The target is Ran guanine nucleotide release factor from Zoopagomycota.

Target sequence: MASRYFEQRLFGGHIECEVPKEFENVSEYRPVPDHQEVFATDTNDQSIIFEIFDKADISDRESARYHFDELAVMNKASSKEIITDEPIPDESVPDLPSTAVCHMVAGTQMVSKYNESVDKAANCVLIYVAVIRLHEFHTDIVISMNHPMIISPESSSSKAMEADTNTKVSLASFKHILETFKIADFRLFGNPY

Starting minibinder sequence: MSAEEWLRKQKKFEELVEGGLLEVSSPEETERRRRFPVGSEERQRERERKLQEKREEVARELQ

Folding the sequences together gives this model.
């Protein structure tokens, strides 16, 4: 059977992972800053974003929540909710060194589309955020996946997640990205000495 | 891929960025949070060159 994923070379091949086949590299269509690799679908508005940041001055335990909150600021979200906030066990990121400290949140943000050609006033977006901390390189690698959901005016975020038939697929896709995520060349982050 | 299909996707992805559903960092946000990965200038120039070549190809095909 054909794989549902393509192998992707990120940041000049220094990072590798597998991304679902329906996601296209947005840099082929518009400029993307050099600390980002951005993937998106053109059918259901889903996206996967890889980012390299200086390590935030926040505890490891709160690292994923911190980056989720930063996304809410950038998205101009009218509201946000964290549903889960947990460490990622080593077996879920088998190609990372044991020194990497990994944490994940799942949550929702209510984001209004800015473009007047869009009928809806707001979208409930399911967001997964994983943070991979490389302490010796003072680096946070942030992986996020955005899954816009069908909005019910009376539904909670948890009920919207349950009713949206593709949320299990998105979670499985996000886990697969993490399971295949590999730093092939650490010189991307500078020499440690 | 046809030039019309490329333009449709380009417009779609720009719309997602402008609407806030696709977070591509602004120049100001990039400066605030950015780590300079090794080789980033060379990668950025190559990406920009390829994108400009594609835009020119699409423009010719639509003429």
């Amino acid at each position: 059977m054909a794989s549902r994923y393509f192998e992707q070379r990120l940041f000049g091949g220094h990072i590798e992972c597998e991304v679902p086949k329906e996601f296209e590299n947005v840099s082929e269509y518009r400029p993307v800053p050099d600390h980002q690799e951005v993937f998106a679908t053109d059918t259901n508005d889903q996206s996967i974003i890889f980012e390299i940041f200086d390590k935030a001055d926040i505890s490891d335990r709160e690292s994923a929540r911190y980056h989720f909150d930063e996304l809410a600021v950038m998205n101009k979200a009218s509201s946000k909710e964290i549903i889960t906030d947990e460490p990622i066990p080593d077996e879920s990121v088998p190609d990372l060194p044991s020194t990497a400290v990994c944490h994940m949140v799942a949550g929702t943000q209510m984001v209004s589309k800015y473009n007047e050609s869009v009928d809806k006033a707001a979208n409930c977006v399911l967001i997964y955020v994983a943070v991979i901390r490389l302490h010796e390189f003072h680096t946070d690698i942030v992986i996020s996946m955005n899954h816009p959901m069908i909005i019910s005016p009376e539904s909670s975020s948890s009920k919207a997640m349950e009713a949206d038939t593709n949320t299990k697929v998105s979670l499985a896709s996000f886990k697969h990205i993490l399971e295949t995520f590999k730093i092939a060349d650490f010189r991307l982050f500078g020499n440690p000495y | 891929m046809s030039a019309e299909e490329w333009l449709r996707k380009q417009k779609k992805f720009e719309e997602l960025v402008e609407g806030g559903l696709l977070e591509v960092s602004s120049p100001e946000e990039t400066e605030r949070r950015r780590r300079f990965p090794v080789g980033s200038e060379e990668r950025q120039r190559e990406r920009e060159r390829k994108l400009q070549e594609k835009r020119e190809e699409v423009a010719r095909e639509l003429q």

Every structure and binding effect described here is predicted by computation rather than measured.

## Design 1

Problem: What do the binder loop mutations F36->G and V38->L do to the starting design?

Solution: The pair is predicted to be advantageous, and this design becomes the parent for further mutations. Binder position 36 has no lasting target contact before or after. L38 keeps valine's contact and backbone hydrogen bond with target L188. Glycine's flexibility or leucine's reach may help the loop settle, but these unchanged contacts do not explain the gain.

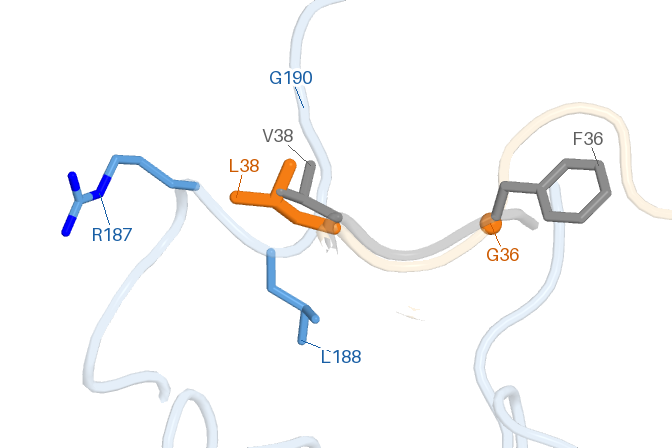
V38->L and F36->G near target R187, L188 and G190, with old side chains gray, new ones orange and target residues blue. Dashes in these pictures mark polar contacts in a single prediction; the text follows the consensus of the predictions, so the two can differ.

## Design 2

Problem: How does the parent respond to V17->S in helix 1, with R43->Q and Q44->R in helix 2?

Solution: The modelled interaction gets weaker, so the parent stays. S17 adds a hydrogen bond to target R30, Q43 bonds to target G12 and E37, and R44 forms a salt bridge with target D34. Elsewhere, binder W6 and S25 lose hydrogen bonds. The new polar contacts may not repay those losses and the cost of shedding water.

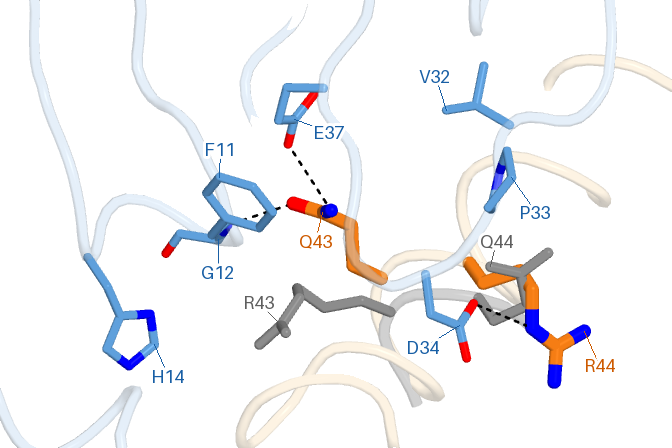
R43->Q and Q44->R beside target F11, G12, D34 and E37.

## Design 3

Problem: What follows from V17->I in helix 1, plus R47->E and L51->V in helix 2?

Solution: The combination is predicted to be damaging and is dropped. I17 and V51 keep their predecessors' partners around target R30. E47 still meets target S27, but loses arginine's salt bridge to target E37 and its hydrogen bonds to the target backbone. Placing an acid near E37 is a plausible cause, though it is not tested alone.

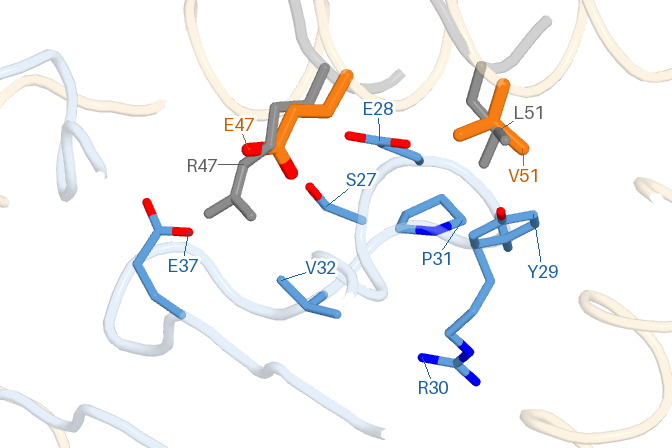
L51->V and R47->E with target S27, Y29, R30, P31 and E37.

## Design 4

Problem: How do Q10->F in helix 1 and S25->L in the loop affect the parent?

Solution: This design is predicted to bind more weakly, and neither mutation is kept. F10 lies against target Y29, as glutamine does. L25 exchanges serine's hydrogen bonds to target H35 and Q36 for contacts with target H35, F53 and M74. A bulky nonpolar group may suit this partly polar spot poorly, but either mutation could be responsible.

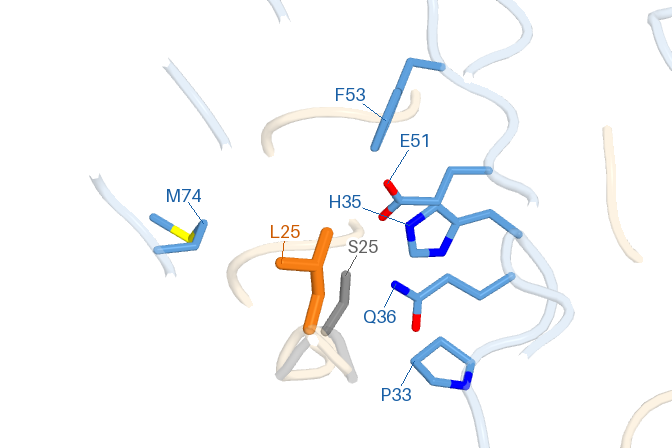
S25->L among target H35, Q36, F53 and M74.

## Design 5

Problem: What happens with E14->S alone, in helix 1?

Solution: The modelled interaction weakens, so E14 stays. Glutamate lies along target R30 and forms a salt bridge with it, whereas the short, neutral serine hardly reaches it. Losing that charge pair probably matters, although binder S25 also loses its hydrogen bonds to target Q36.

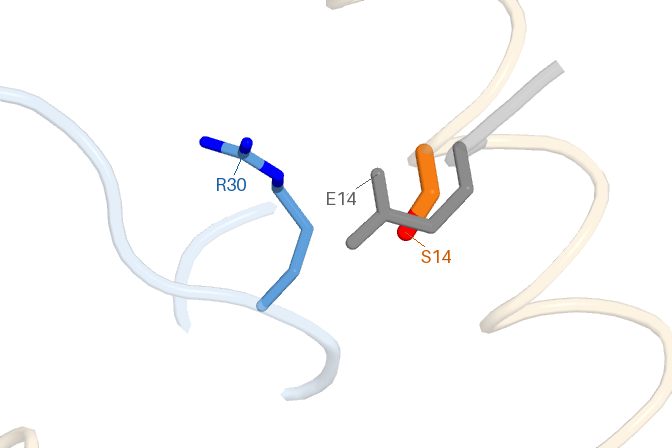
E14->S opposite target R30.

## Design 6

Problem: What is the effect of L22->I in the loop?

Solution: It is predicted to be damaging, and the parent keeps leucine. L22 rests on a hydrophobic patch of target V26, V38 and A40, while I22 contacts target S47 instead. The side chains are equal in size, so isoleucine's branching nearer the backbone probably spoils the fit.

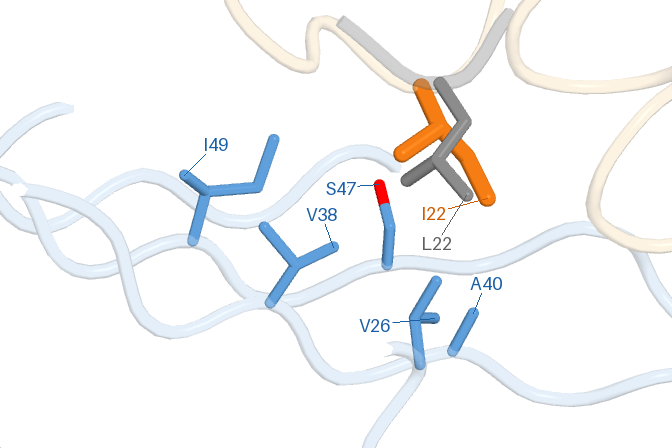
L22->I with target V26, V38, A40 and S47.

## Design 7

Problem: How does a design fare with F13->S in helix 1, R33->W in the loop and R47->Y in helix 2?

Solution: It is predicted to bind far more weakly and is set aside. F13 spans target V26, Y29, A40, T41 and D42, whereas S13 meets only target R30. W33 keeps contact with target F53 but not H35. Y47 hydrogen-bonds to the target backbone but gives up the salt bridge with target E37. Losing both the aromatic cover and that charge pair could explain the large drop.

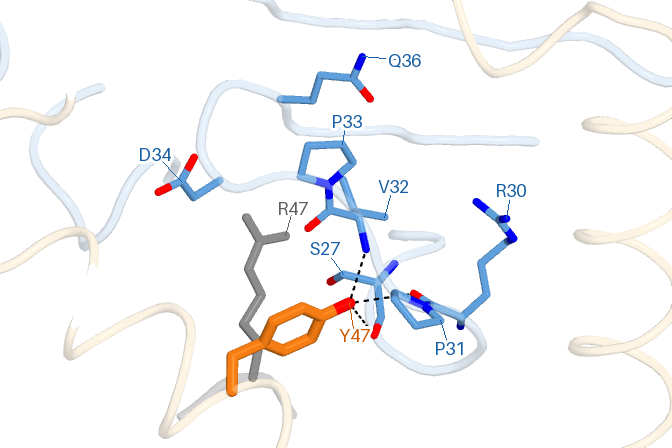
R47->Y beside target S27, R30, P31 and V32.

## Design 8

Problem: What does S40->R do in helix 2?

Solution: The modelled interaction gets weaker, and S40 is retained. Serine only grazes target D34 in this parent, while arginine forms a salt bridge with it. However, binder L22 loses contact with target V26 and A40. A new charge pair may be worth less than the fit it disturbs elsewhere.

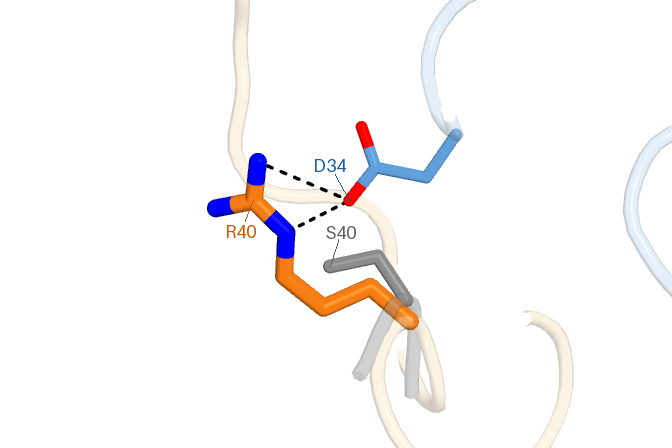
S40->R next to target D34.

## Design 9

Problem: How does the loop mutation S25->N compare with the parent?

Solution: It is predicted to be tolerated, with little change, and is not adopted. Asparagine merely brushes target P33, and serine's hydrogen bonds to target H35 and Q36 disappear. Those bonds therefore seem dispensable, which points to leucine's character or Q10->F as the trouble in design 4.

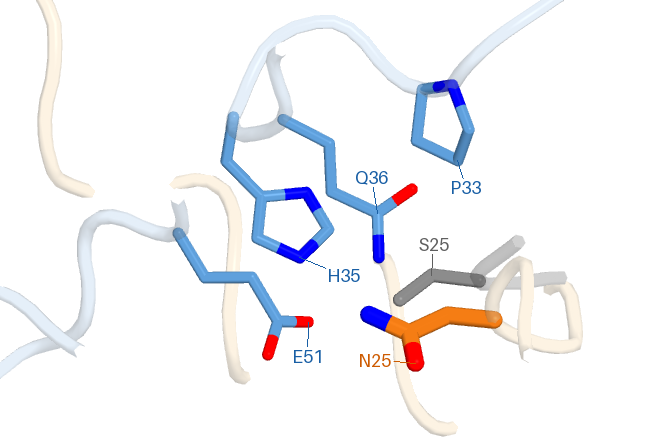
S25->N near target P33, H35 and Q36.

## Design 10

Problem: What comes of P37->L in the loop?

Solution: This design is predicted to bind more tightly and becomes the parent. Proline touches only target L188, while leucine also reaches target H35 and I52. Binder R32 gains a salt bridge with target E70, and binder R34 meets target I52. Leucine probably covers this largely nonpolar surface better, and removing proline's constraint may let its neighbours adjust.

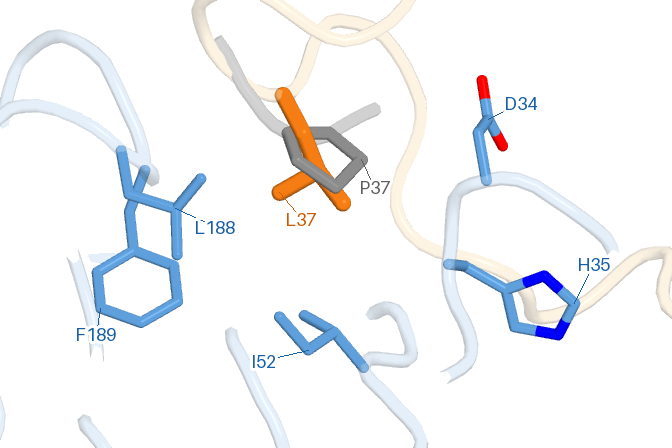
P37->L among target H35, I52 and L188.

## Design 11

Problem: With L37 in place, what does the loop mutation R34->L do?

Solution: The mutation is predicted to be damaging, so R34 stays. In this parent, R34 pairs its backbone with target I52, lies against target I52, F53 and F189, and hydrogen-bonds to target T139 and the F189 backbone. Leucine makes only glancing contact with target D54, and binder R32 loses its backbone bond to that residue. The site appears to need arginine's length and polar tip.

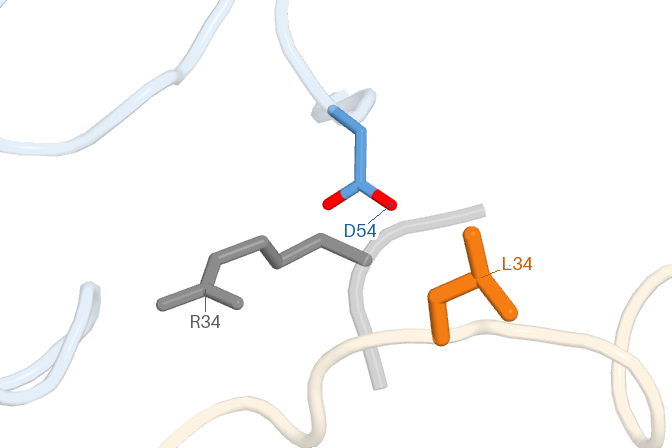
R34->L near target D54, with the old binder laid onto the new pose.

## Design 12

Problem: How does the parent take R47->K in helix 2?

Solution: The modelled interaction is about the same, and the parent is unchanged. Lysine loses arginine's contact with target S27 but preserves the salt bridge to target E37. Together with the designs carrying glutamate or tyrosine here, this suggests that positive charge is the useful feature.

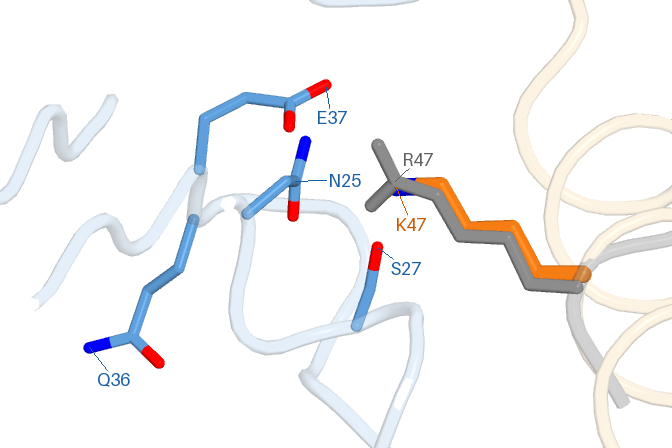
R47->K with target S27 and E37.

## Design 13

Problem: What results from E29->Q in the loop?

Solution: Predicted binding hardly changes, so E29 remains. Glutamate has no persistent target contact in this parent, whereas glutamine leans on target F53 and M74. Meanwhile, binder V24 and T30 lose contact with target V38 and H35, respectively, so gains and losses may cancel.

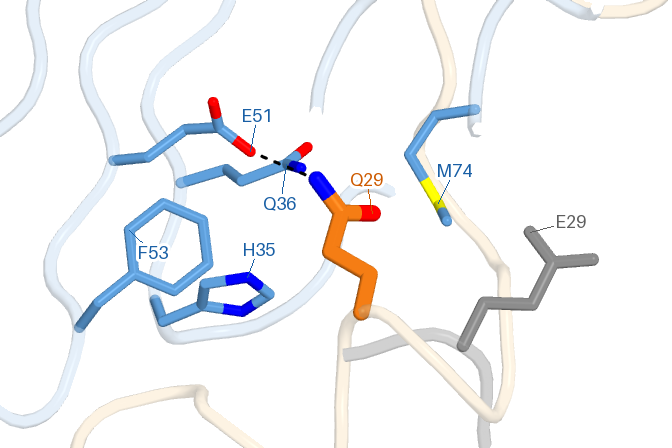
E29->Q beside target H35, F53 and M74.

## Design 14

Problem: What happens when E23->D and T30->S in the loop accompany R47->K in helix 2?

Solution: The modelled interaction gets stronger, and all three mutations enter the parent. D23 keeps the backbone hydrogen bond to target Q36, touches target I49 instead of M74, and avoids glutamate's close approach to target E51. S30 largely withdraws from target H35, K47 keeps the bridge to target E37, and binder L22 regains target V26 and A40. Since R47->K alone changes little, relief of repulsion at position 23 is a reasonable explanation, though T30->S may contribute.

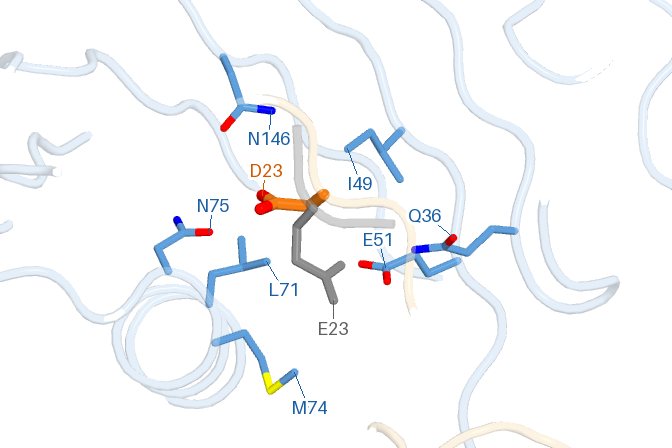
E23->D among target Q36, I49, E51 and M74.

## Design 15

Problem: What do L16->H and G19->I do in helix 1?

Solution: They are predicted to be tolerated without clear benefit and are not carried forward. Histidine loses most of leucine's contact with target D45. Isoleucine settles against target Y114, which glycine only skims. One change may offset the other.

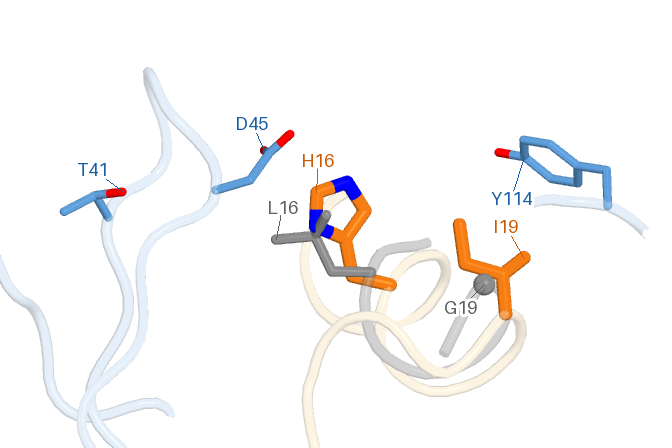
G19->I and L16->H near target T41, D45 and Y114.

## Design 16

Problem: How does the parent respond to R33->W and L37->S in the loop, with S40->T in helix 2?

Solution: The combination is predicted to be severely damaging and is discarded. W33 trades contact with target H35 for faint contact with target F53 and D54. S37 loses leucine's hold on target I52 and L188, while T40 keeps the hydrogen bond to target D34. Binder R34 and L38 also lose their backbone bonds to the target, suggesting a wider loosening of the loop that cannot be assigned to one mutation.

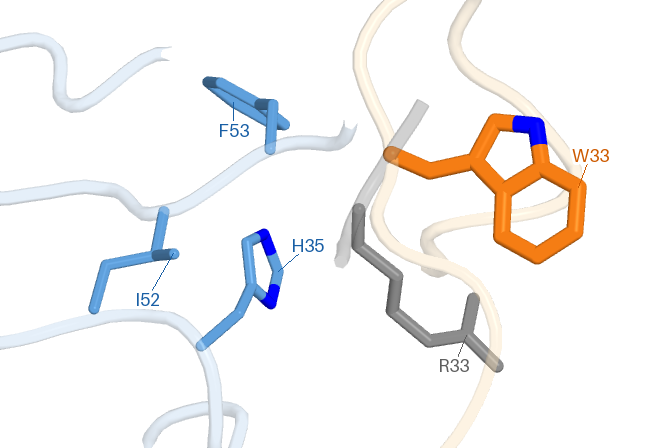
R33->W with target H35, I52 and F53.

## What the target favors

Design 14 is the best overall and is predicted to bind far more tightly than the start. It carries E23->D, T30->S, F36->G, P37->L, V38->L and R47->K.

Final sequence: MSAEEWLRKQKKFEELVEGGLLDVSSPEESERRRRGLLGSEERQREKERKLQEKREEVARELQ

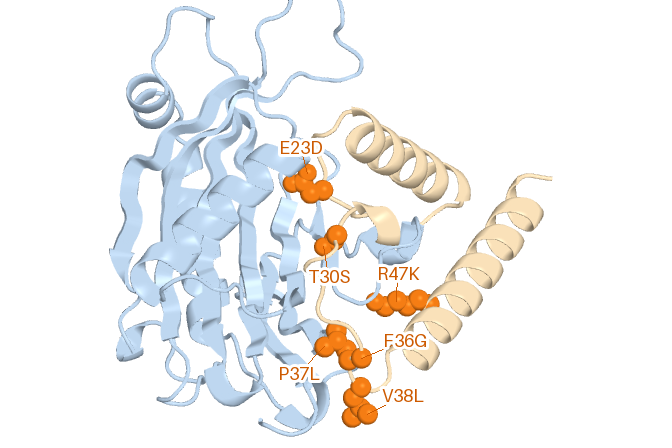
The whole final complex, with the target pale blue, the binder pale orange and side chains that differ from the start as orange spheres.

Along the binder's helices, the predictions favor an acid at 14 facing target R30. Designs with combined mutations also suggest keeping a large aromatic at 13, over target Y29 and A40, and a positive charge at 47, where lysine or arginine can pair with target E37.

In the binder's loop, they favor leucine at 22 for target V26, V38 and A40, arginine at 34 for target T139 and F189, and leucine at 37 for target I52 and L188. Backbone hydrogen bonds from binder positions 32, 34 and 38 appear to secure this stretch. Binder D23, S30, G36 and L38 are supported only as parts of combinations.

The predictions argue against isoleucine at binder position 22, leucine at 34 and arginine at 40. They also counsel caution with serine at 13 or 37 and tryptophan at 33, each present in a design that fares far worse. An added salt bridge or hydrogen bond is not enough by itself to improve predicted binding.